Engineer: This site asks a binder to cover greasy, aromatic helices while accommodating the charged side chains around them. The target is a TetR/AcrR family transcriptional regulator C-terminal domain-containing protein from Bradyrhizobium elkanii.

Target sequence: MLDRGLRHVFETVKNSVERAGKVSHRRKIGLAIEAHLVALLETSDFTSANIRIYGQLPEQLKKPHRPLRRAYAEYWDQLFIDARRAGEIRADMEVVPLRMFVIGALNWTIEWFRLENRDAVLELARRTETLIFEGVNKP

Starting minibinder, 84 residues: SSSSSSVRSLLSLALLFLSLAAENISGEDVSDFFSKFLKHQQDYADDVEEELDPEDQESIKEFFFKVLELLEAAFEKLRKKRKS

The predicted pose of the binder on its target:
Amino acid sequence: MLDRGLRHVFETVKNSVERAGKVSHRRKIGLAIEAHLVALLETSDFTSANIRIYGQLPEQLKKPHRPLRRAYAEYWDQLFIDARRAGEIRADMEVVPLRMFVIGALNWTIEWFRLENRDAVLELARRTETLIFEGVNKP
Amino acid sequence: SSSSSSVRSLLSLALLFLSLAAENISGEDVSDFFSKFLKHQQDYADDVEEELDPEDQESIKEFFFKVLELLEAAFEKLRKKRKS
Repeated sequence: MLDRGLRHVFETVKNSVERAGKVSHRRKIGLAIEAHLVALLETSDFTSANIRIYGQLPEQLKKPHRPLRRAYAEYWDQLFIDARRAGEIRADMEVVPLRMFVIGALNWTIEWFRLENRDAVLELARRTETLIFEGVNKP
Repeated sequence: SSSSSSVRSLLSLALLFLSLAAENISGEDVSDFFSKFLKHQQDYADDVEEELDPEDQESIKEFFFKVLELLEAAFEKLRKKRKS
């Protein structure tokens, strides 16, 4: 079921960020990236296949899943809003397009990343965090 | 303008993600690789209509698809250089 995979990703992300307590907004986003990738790349082939095909589904099959997708997107938007408010991201960065690119890129890793072990996923997550923050803070 | 600066930042981010991914591909079809990247970027665009007011939806979708168009053009230019 499409919602089971996304619900798992969302819960993993929320739990990881909440467990971190008082850390920088960049660190919270880094943990969110890590949790997203861990949940995504360690899920079953069935869940990964569903993520790949969602955009091709007829509207009637997509519509029931939009509330959860919206909730997850809004959670990420809030992470970026908080980081921008704290000065960790440029004040003129548009959050919604940024979130769309980041989530799309994270989901895209199912197409090319070969899970070797957990350390490989964690390193991918650290490199991704670095790319995001270097990309959004350059003039 | 802030719109132009935001476009450049998102384009740079997308190109960095593509560079990171390129370290992990082993000579697969580059066109298929990039098509899948675009697909995953586009999957949330349809959901923007459910998230935002109509005026914001139009502006954000136009911005997002403009960035994807520029990225696709840049990618095609690099492909043609490699083939010659």

Analyst: Every structure and binding outcome here is computed, and none is measured. Changes are always in the binder, and I mark the target's residues as such.

Engineer: What does L20Q+E23R+E50R do?

Analyst: Predicted binding is weaker. In helix 1, L20 lies against target L124, R127 and L131, and E23 pairs with that arginine; helix 2's E50 touches target R66. The mutant has no reliable placement, but putting arginines beside arginines plausibly causes repulsion.

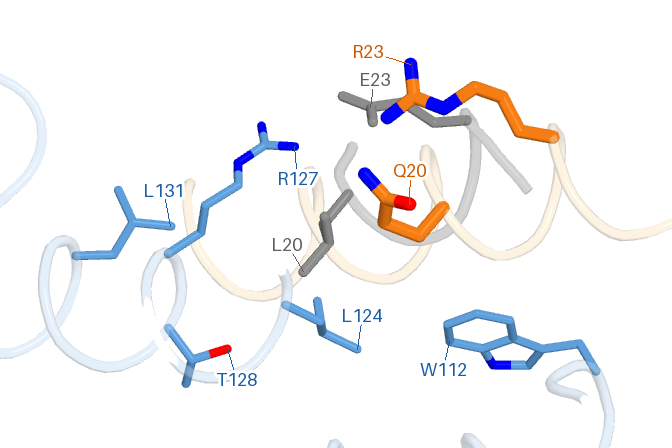
L20Q and E23R near target L124, R127 and L131, with old side chains gray, new ones orange and target residues blue. Only one of the repeated predictions is pictured each time, with dashes for its possible hydrogen bonds; the text follows the consensus of the predictions, so the two can differ.

Engineer: And F17M alone?

Analyst: It is expected to hurt. Helix 1's F17 rests on target A105 and T128. Where methionine would sit is uncertain, but a flexible chain may fill that space less well than a ring.

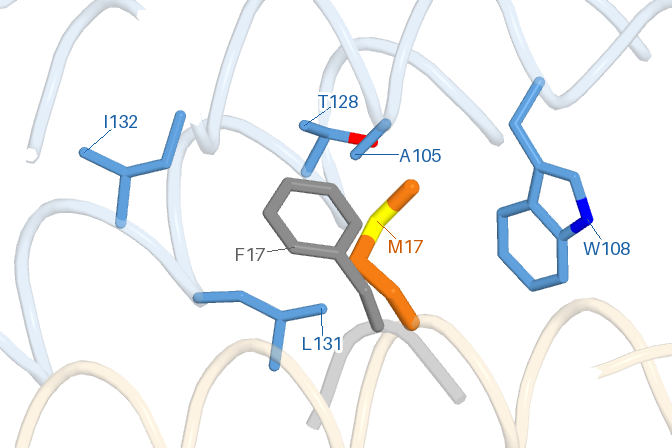
F17M beside target A105 and T128.

Engineer: How about A14E+F37L?

Analyst: That pair weakens predicted binding. A14 in helix 1 fits against target F101, which glutamate only grazes, while leucine keeps F37's contact from helix 2 to target W108. Either the charge beside a hydrophobic ring or the smaller side chain could be responsible.

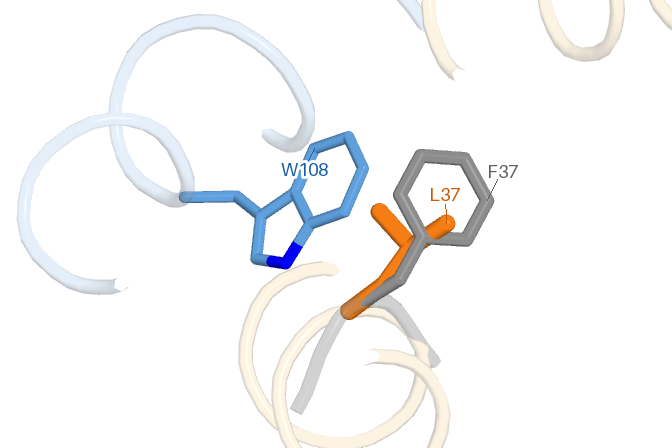
F37L beside target W108.

Engineer: What happens with H40L?

Analyst: Predicted binding is weaker. From helix 2, H40 touches target N107, W108, I110 and E111, hydrogen-bonding to the last. Leucine retains only the tryptophan contact, which suggests that this partly polar patch suits histidine's polar ring.

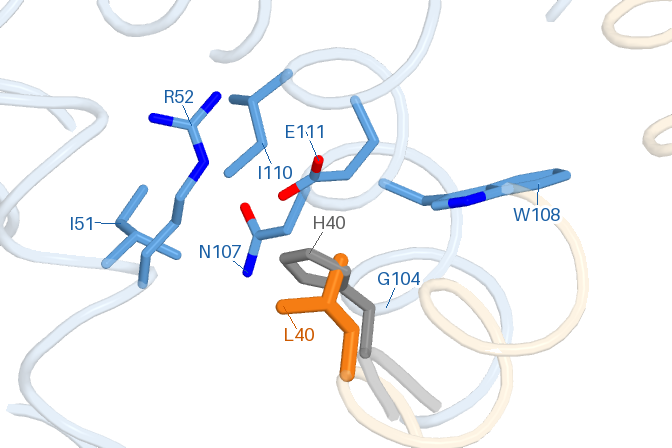
H40L among target N107, W108, I110 and E111.

Engineer: And L16M+K36Y+F37M?

Analyst: This mutant is expected to hurt badly, and its bound arrangement is unresolved. Originally L16 meets target L131, F37 meets target W108, and helix 2's K36 forms a salt bridge with target E111. Tyrosine lacks that charge, though the three effects cannot be separated here.

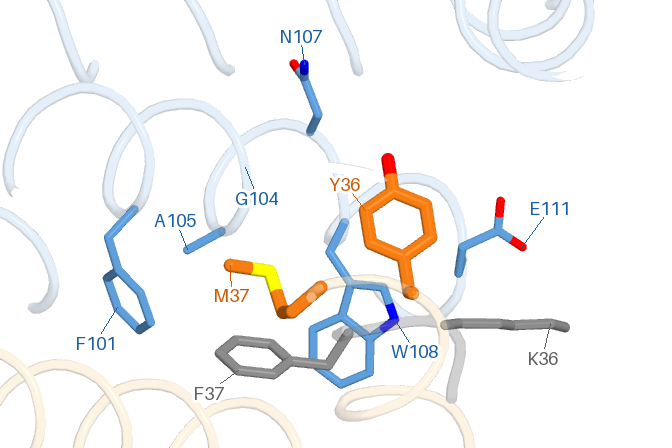
K36Y and F37M near target W108 and E111.

Engineer: What about L13F+E23D+E50Y?

Analyst: Predicted binding is about unchanged, so the start remains the working design. In helix 1, F13 keeps leucine's contact with target I132 and adds target F101, V102, A105 and L131. Y50 hydrogen-bonds to target R66. However, the shorter D23 loses target R127, and K36 loses its salt bridge, so gains and losses may cancel.

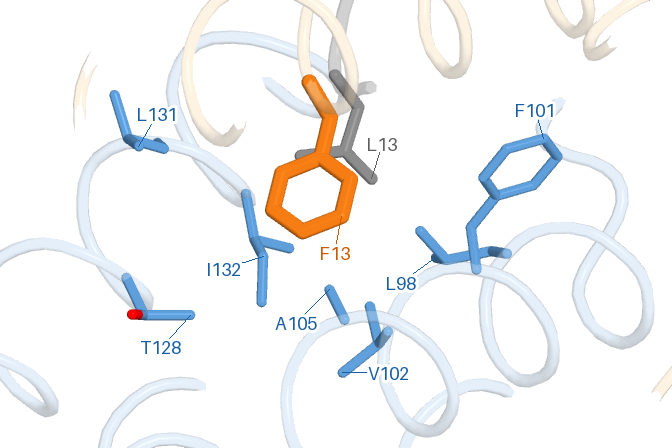
L13F among target F101, V102, A105, L131 and I132.

Engineer: What does F37M do by itself?

Analyst: It weakens predicted binding, though less than it does alongside L16M+K36Y, implying that those added harm. Methionine still reaches target W108, but may match its flat face less well. D47, further along helix 2, also loses its salt bridge to target R69.

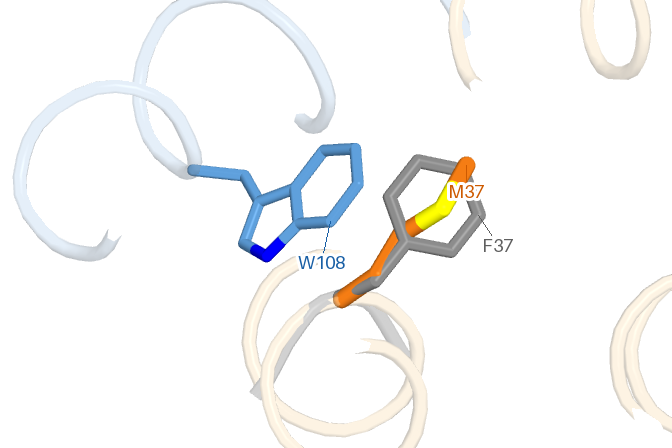
F37M beside target W108.

Engineer: And H40Q+D47P+E50M?

Analyst: Predicted binding is far weaker, with no dependable model of the complex. These changes replace H40's ring, D47's charge opposite target R69 and the glutamate against target R66. Proline may also distort helix 2, since it lacks the backbone hydrogen-bond donor that a helix uses.

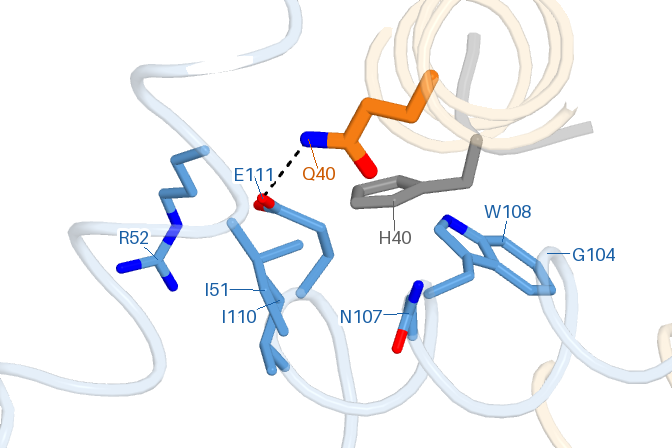
H40Q near target N107, W108 and E111.

Engineer: How does F33Q+F37I+F64N fare?

Analyst: It is expected to hurt. Helix 2's F33 covers target W108 and W112, F37 shares the former, and helix 3's F64 covers target M100 and F101. The new contacts are uncertain, but removing three rings probably sacrifices hydrophobic packing.

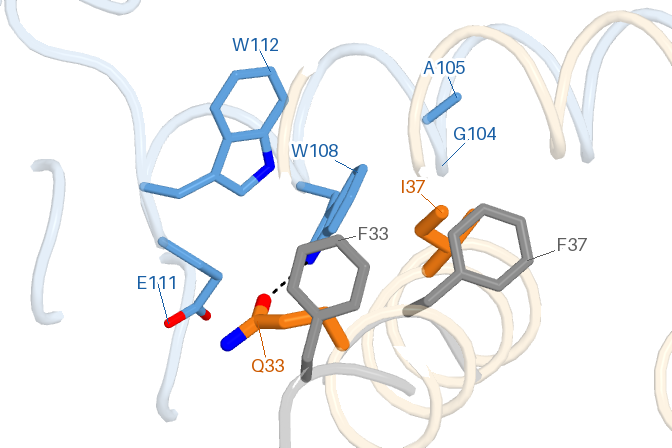
F33Q and F37I near target W108 and W112.

Engineer: What about F37A?

Analyst: Weaker predicted binding follows. Alanine still touches target W108, while in helix 3, F63 loses target P97 and F64 loses target M100. Together with F37M, this suggests that the ring supplies a fit that mere contact cannot replace.

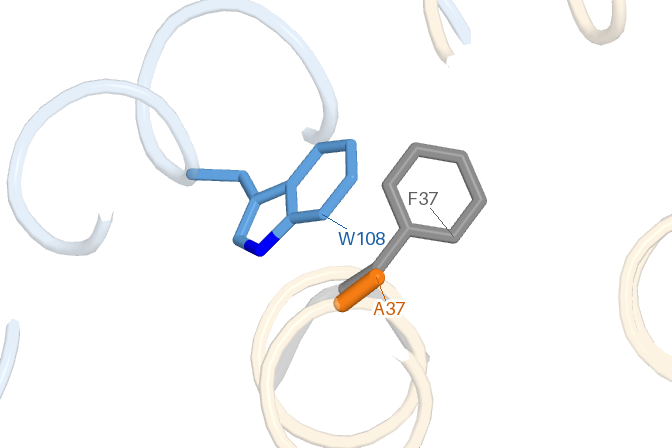
F37A beside target W108.

Engineer: And H40N+F64L?

Analyst: Predicted binding is weaker, and the mutant cannot be placed reliably. Asparagine may be too short for H40's hydrogen bond to target E111, and leucine may cover target M100 and F101 less fully than F64.

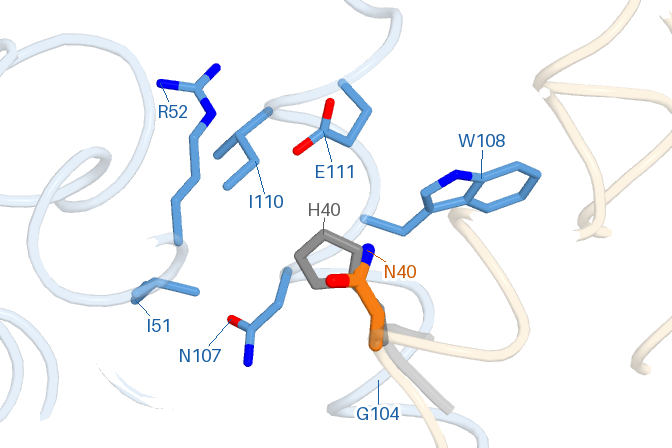
H40N near target N107, W108 and E111.

Engineer: What does F33A do?

Analyst: Predicted binding is far stronger, and this becomes the working design. Where phenylalanine lay against target W108 and W112, alanine just brushes the first. Helix 1's contacts rearrange: S9, L13 and L16 gain target G135, T128 and L124 respectively, while S9 loses target R90 and L10 loses target P97 and L98. Removing bulk may let the binder settle differently, though the contacts alone do not explain so large a gain.

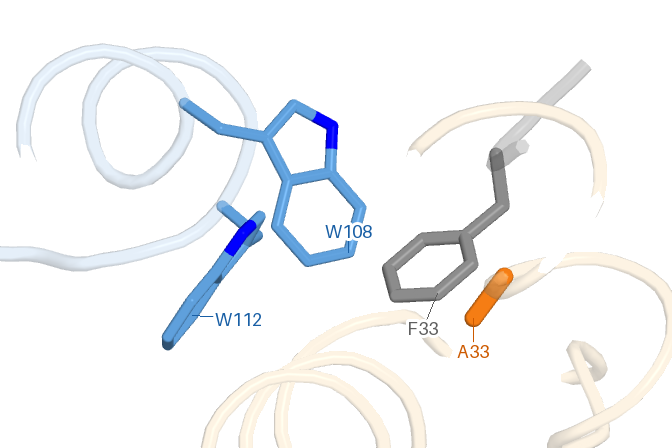
F33A beside target W108 and W112.

Engineer: On that background, what about A21M+L52M?

Analyst: It is expected to hurt considerably. M21 in helix 1 touches target W108 and W112, as alanine did. The loop residue L52 skims target R70, V96 and R99, whereas methionine makes no lasting contact. Those three helix 1 contacts gained with F33A disappear, so renewed crowding at the tryptophans is one possible cause.

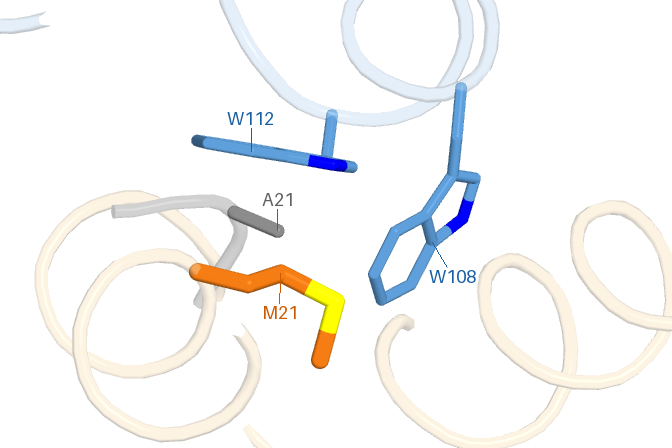
A21M beside target W108 and W112.

Engineer: And Y44S+V48A+E51D, all in helix 2?

Analyst: Predicted binding weakens, and the binder shifts. Y44 spans target M100, I103 and G104; serine keeps only the methionine, hydrogen-bonding to its backbone. A48 scarcely reaches that same residue, which valine packed against. D51 loses a salt bridge with target R69 and approaches the like-charged target E74. Both reduced packing and repulsion could contribute.

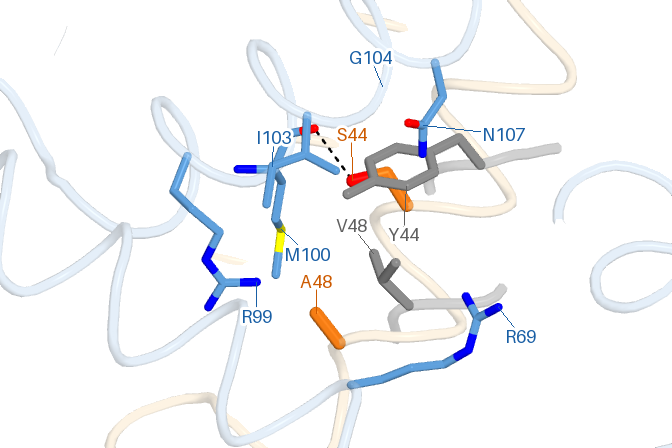
Y44S and V48A near target M100, I103 and G104.

Engineer: How about I25M+F63T?

Analyst: The pair is expected to help, and joins F33A in the working design. In the loop after helix 1, methionine keeps isoleucine's contact with target W112. T63 stays on target P97 but gives up F63's contact with target E94. These contacts do not explain the gain or show which change supplies it.

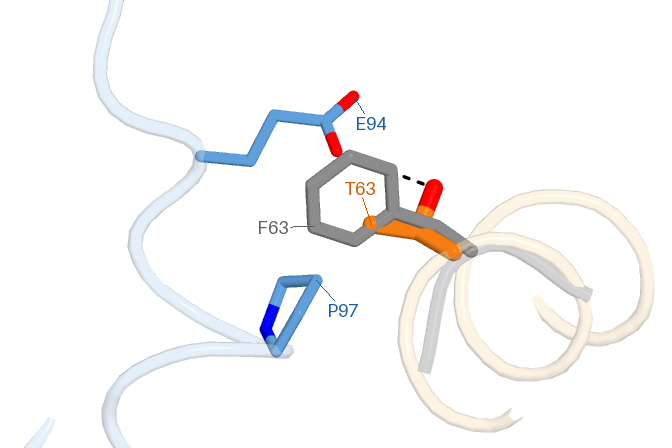
F63T near target E94 and P97.

Engineer: What happens with L16Y+L20E+D47N?

Analyst: Predicted binding is weaker than for the working design. Position 16 still meets target L124, R127 and L131, and position 20 still meets target W112. N47 hydrogen-bonds to target K62, where D47 made only glancing contacts, but S2 loses hydrogen bonds to target R90 and D92. Tyrosine's bulk or an unpaired E20 charge might be the cost.

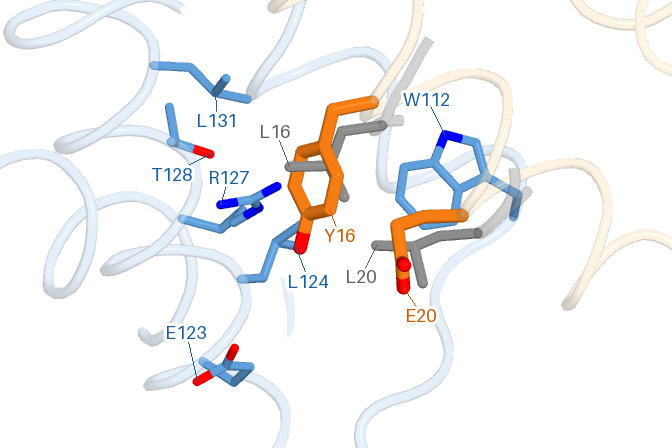
L16Y and L20E near target W112, L124, R127 and L131.

Engineer: And S6T+L20E+E51D?

Analyst: Predicted binding is stronger, so all three are carried forward. In helix 1, S6 hardly touched the target, whereas T6 lies against target M93 and E94 and hydrogen-bonds to the latter's backbone. E20 keeps target W112, adds target L124 and this time pairs with target R127. D51 forms salt bridges with target R66 and R69, where glutamate bridged only to the second. Better charge pairing may contribute, but L20E and E51D also appear in mutants with weaker predicted binding, so neither earns credit alone.

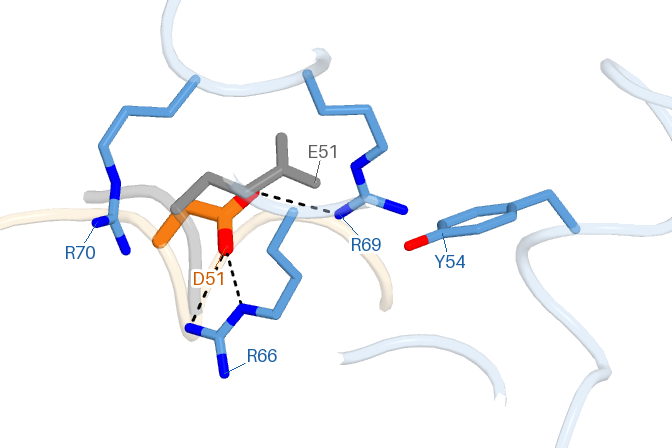
E51D near target Y54, R66, R69 and R70.

Engineer: Which design comes out best overall?

Analyst: The one carrying S6T+L20E+I25M+F33A+E51D+F63T. Its predicted binding is far stronger than the start's, and its interface is modelled with confidence.

Final sequence: SSSSSTVRSLLSLALLFLSEAAENMSGEDVSDAFSKFLKHQQDYADDVEEDLDPEDQESIKETFFKVLELLEAAFEKLRKKRKS

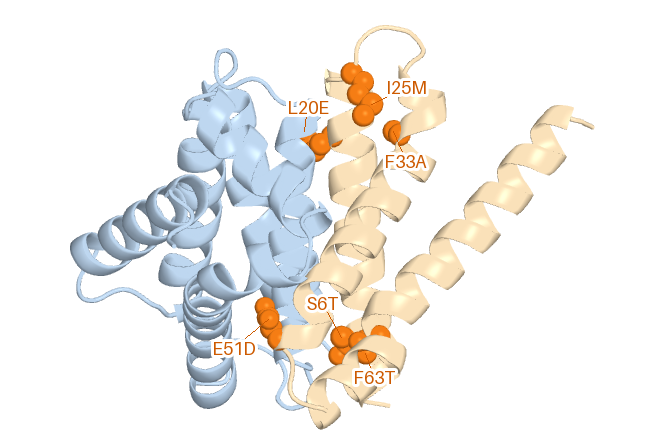
The whole final complex, with the target pale blue, the binder pale orange and side chains that differ from the start as orange spheres.

Engineer: So what does this target want from a binder?

Analyst: The predictions favor a hydrophobic centre. L10, L13, A14, F64 and V67 gather around target F101, L16 lies on target L124 and L131, and Y44 and V48 cover target M100. Single changes support aromatic rings at F17, against target A105 and T128, and at F37, against target W108. They also favor histidine over leucine at position 40, beside target N107.

Around the edge, the favored design sets acidic E20 against target R127, and D47 and D51 against target K62, R66 and R69, while T6 and Q41 hydrogen-bond to the target's backbone. M25 and T63 are supported only as a pair.

Near target W108 and W112, the predictions favor a small side chain at position 33 and, less certainly, at 21. They argue against replacing the rings at 17, 37 and 40. On the more limited evidence of combined changes, they also discourage a charge beside target F101, arginines facing the target's arginines, trimming both 44 and 48, and proline within helix 2.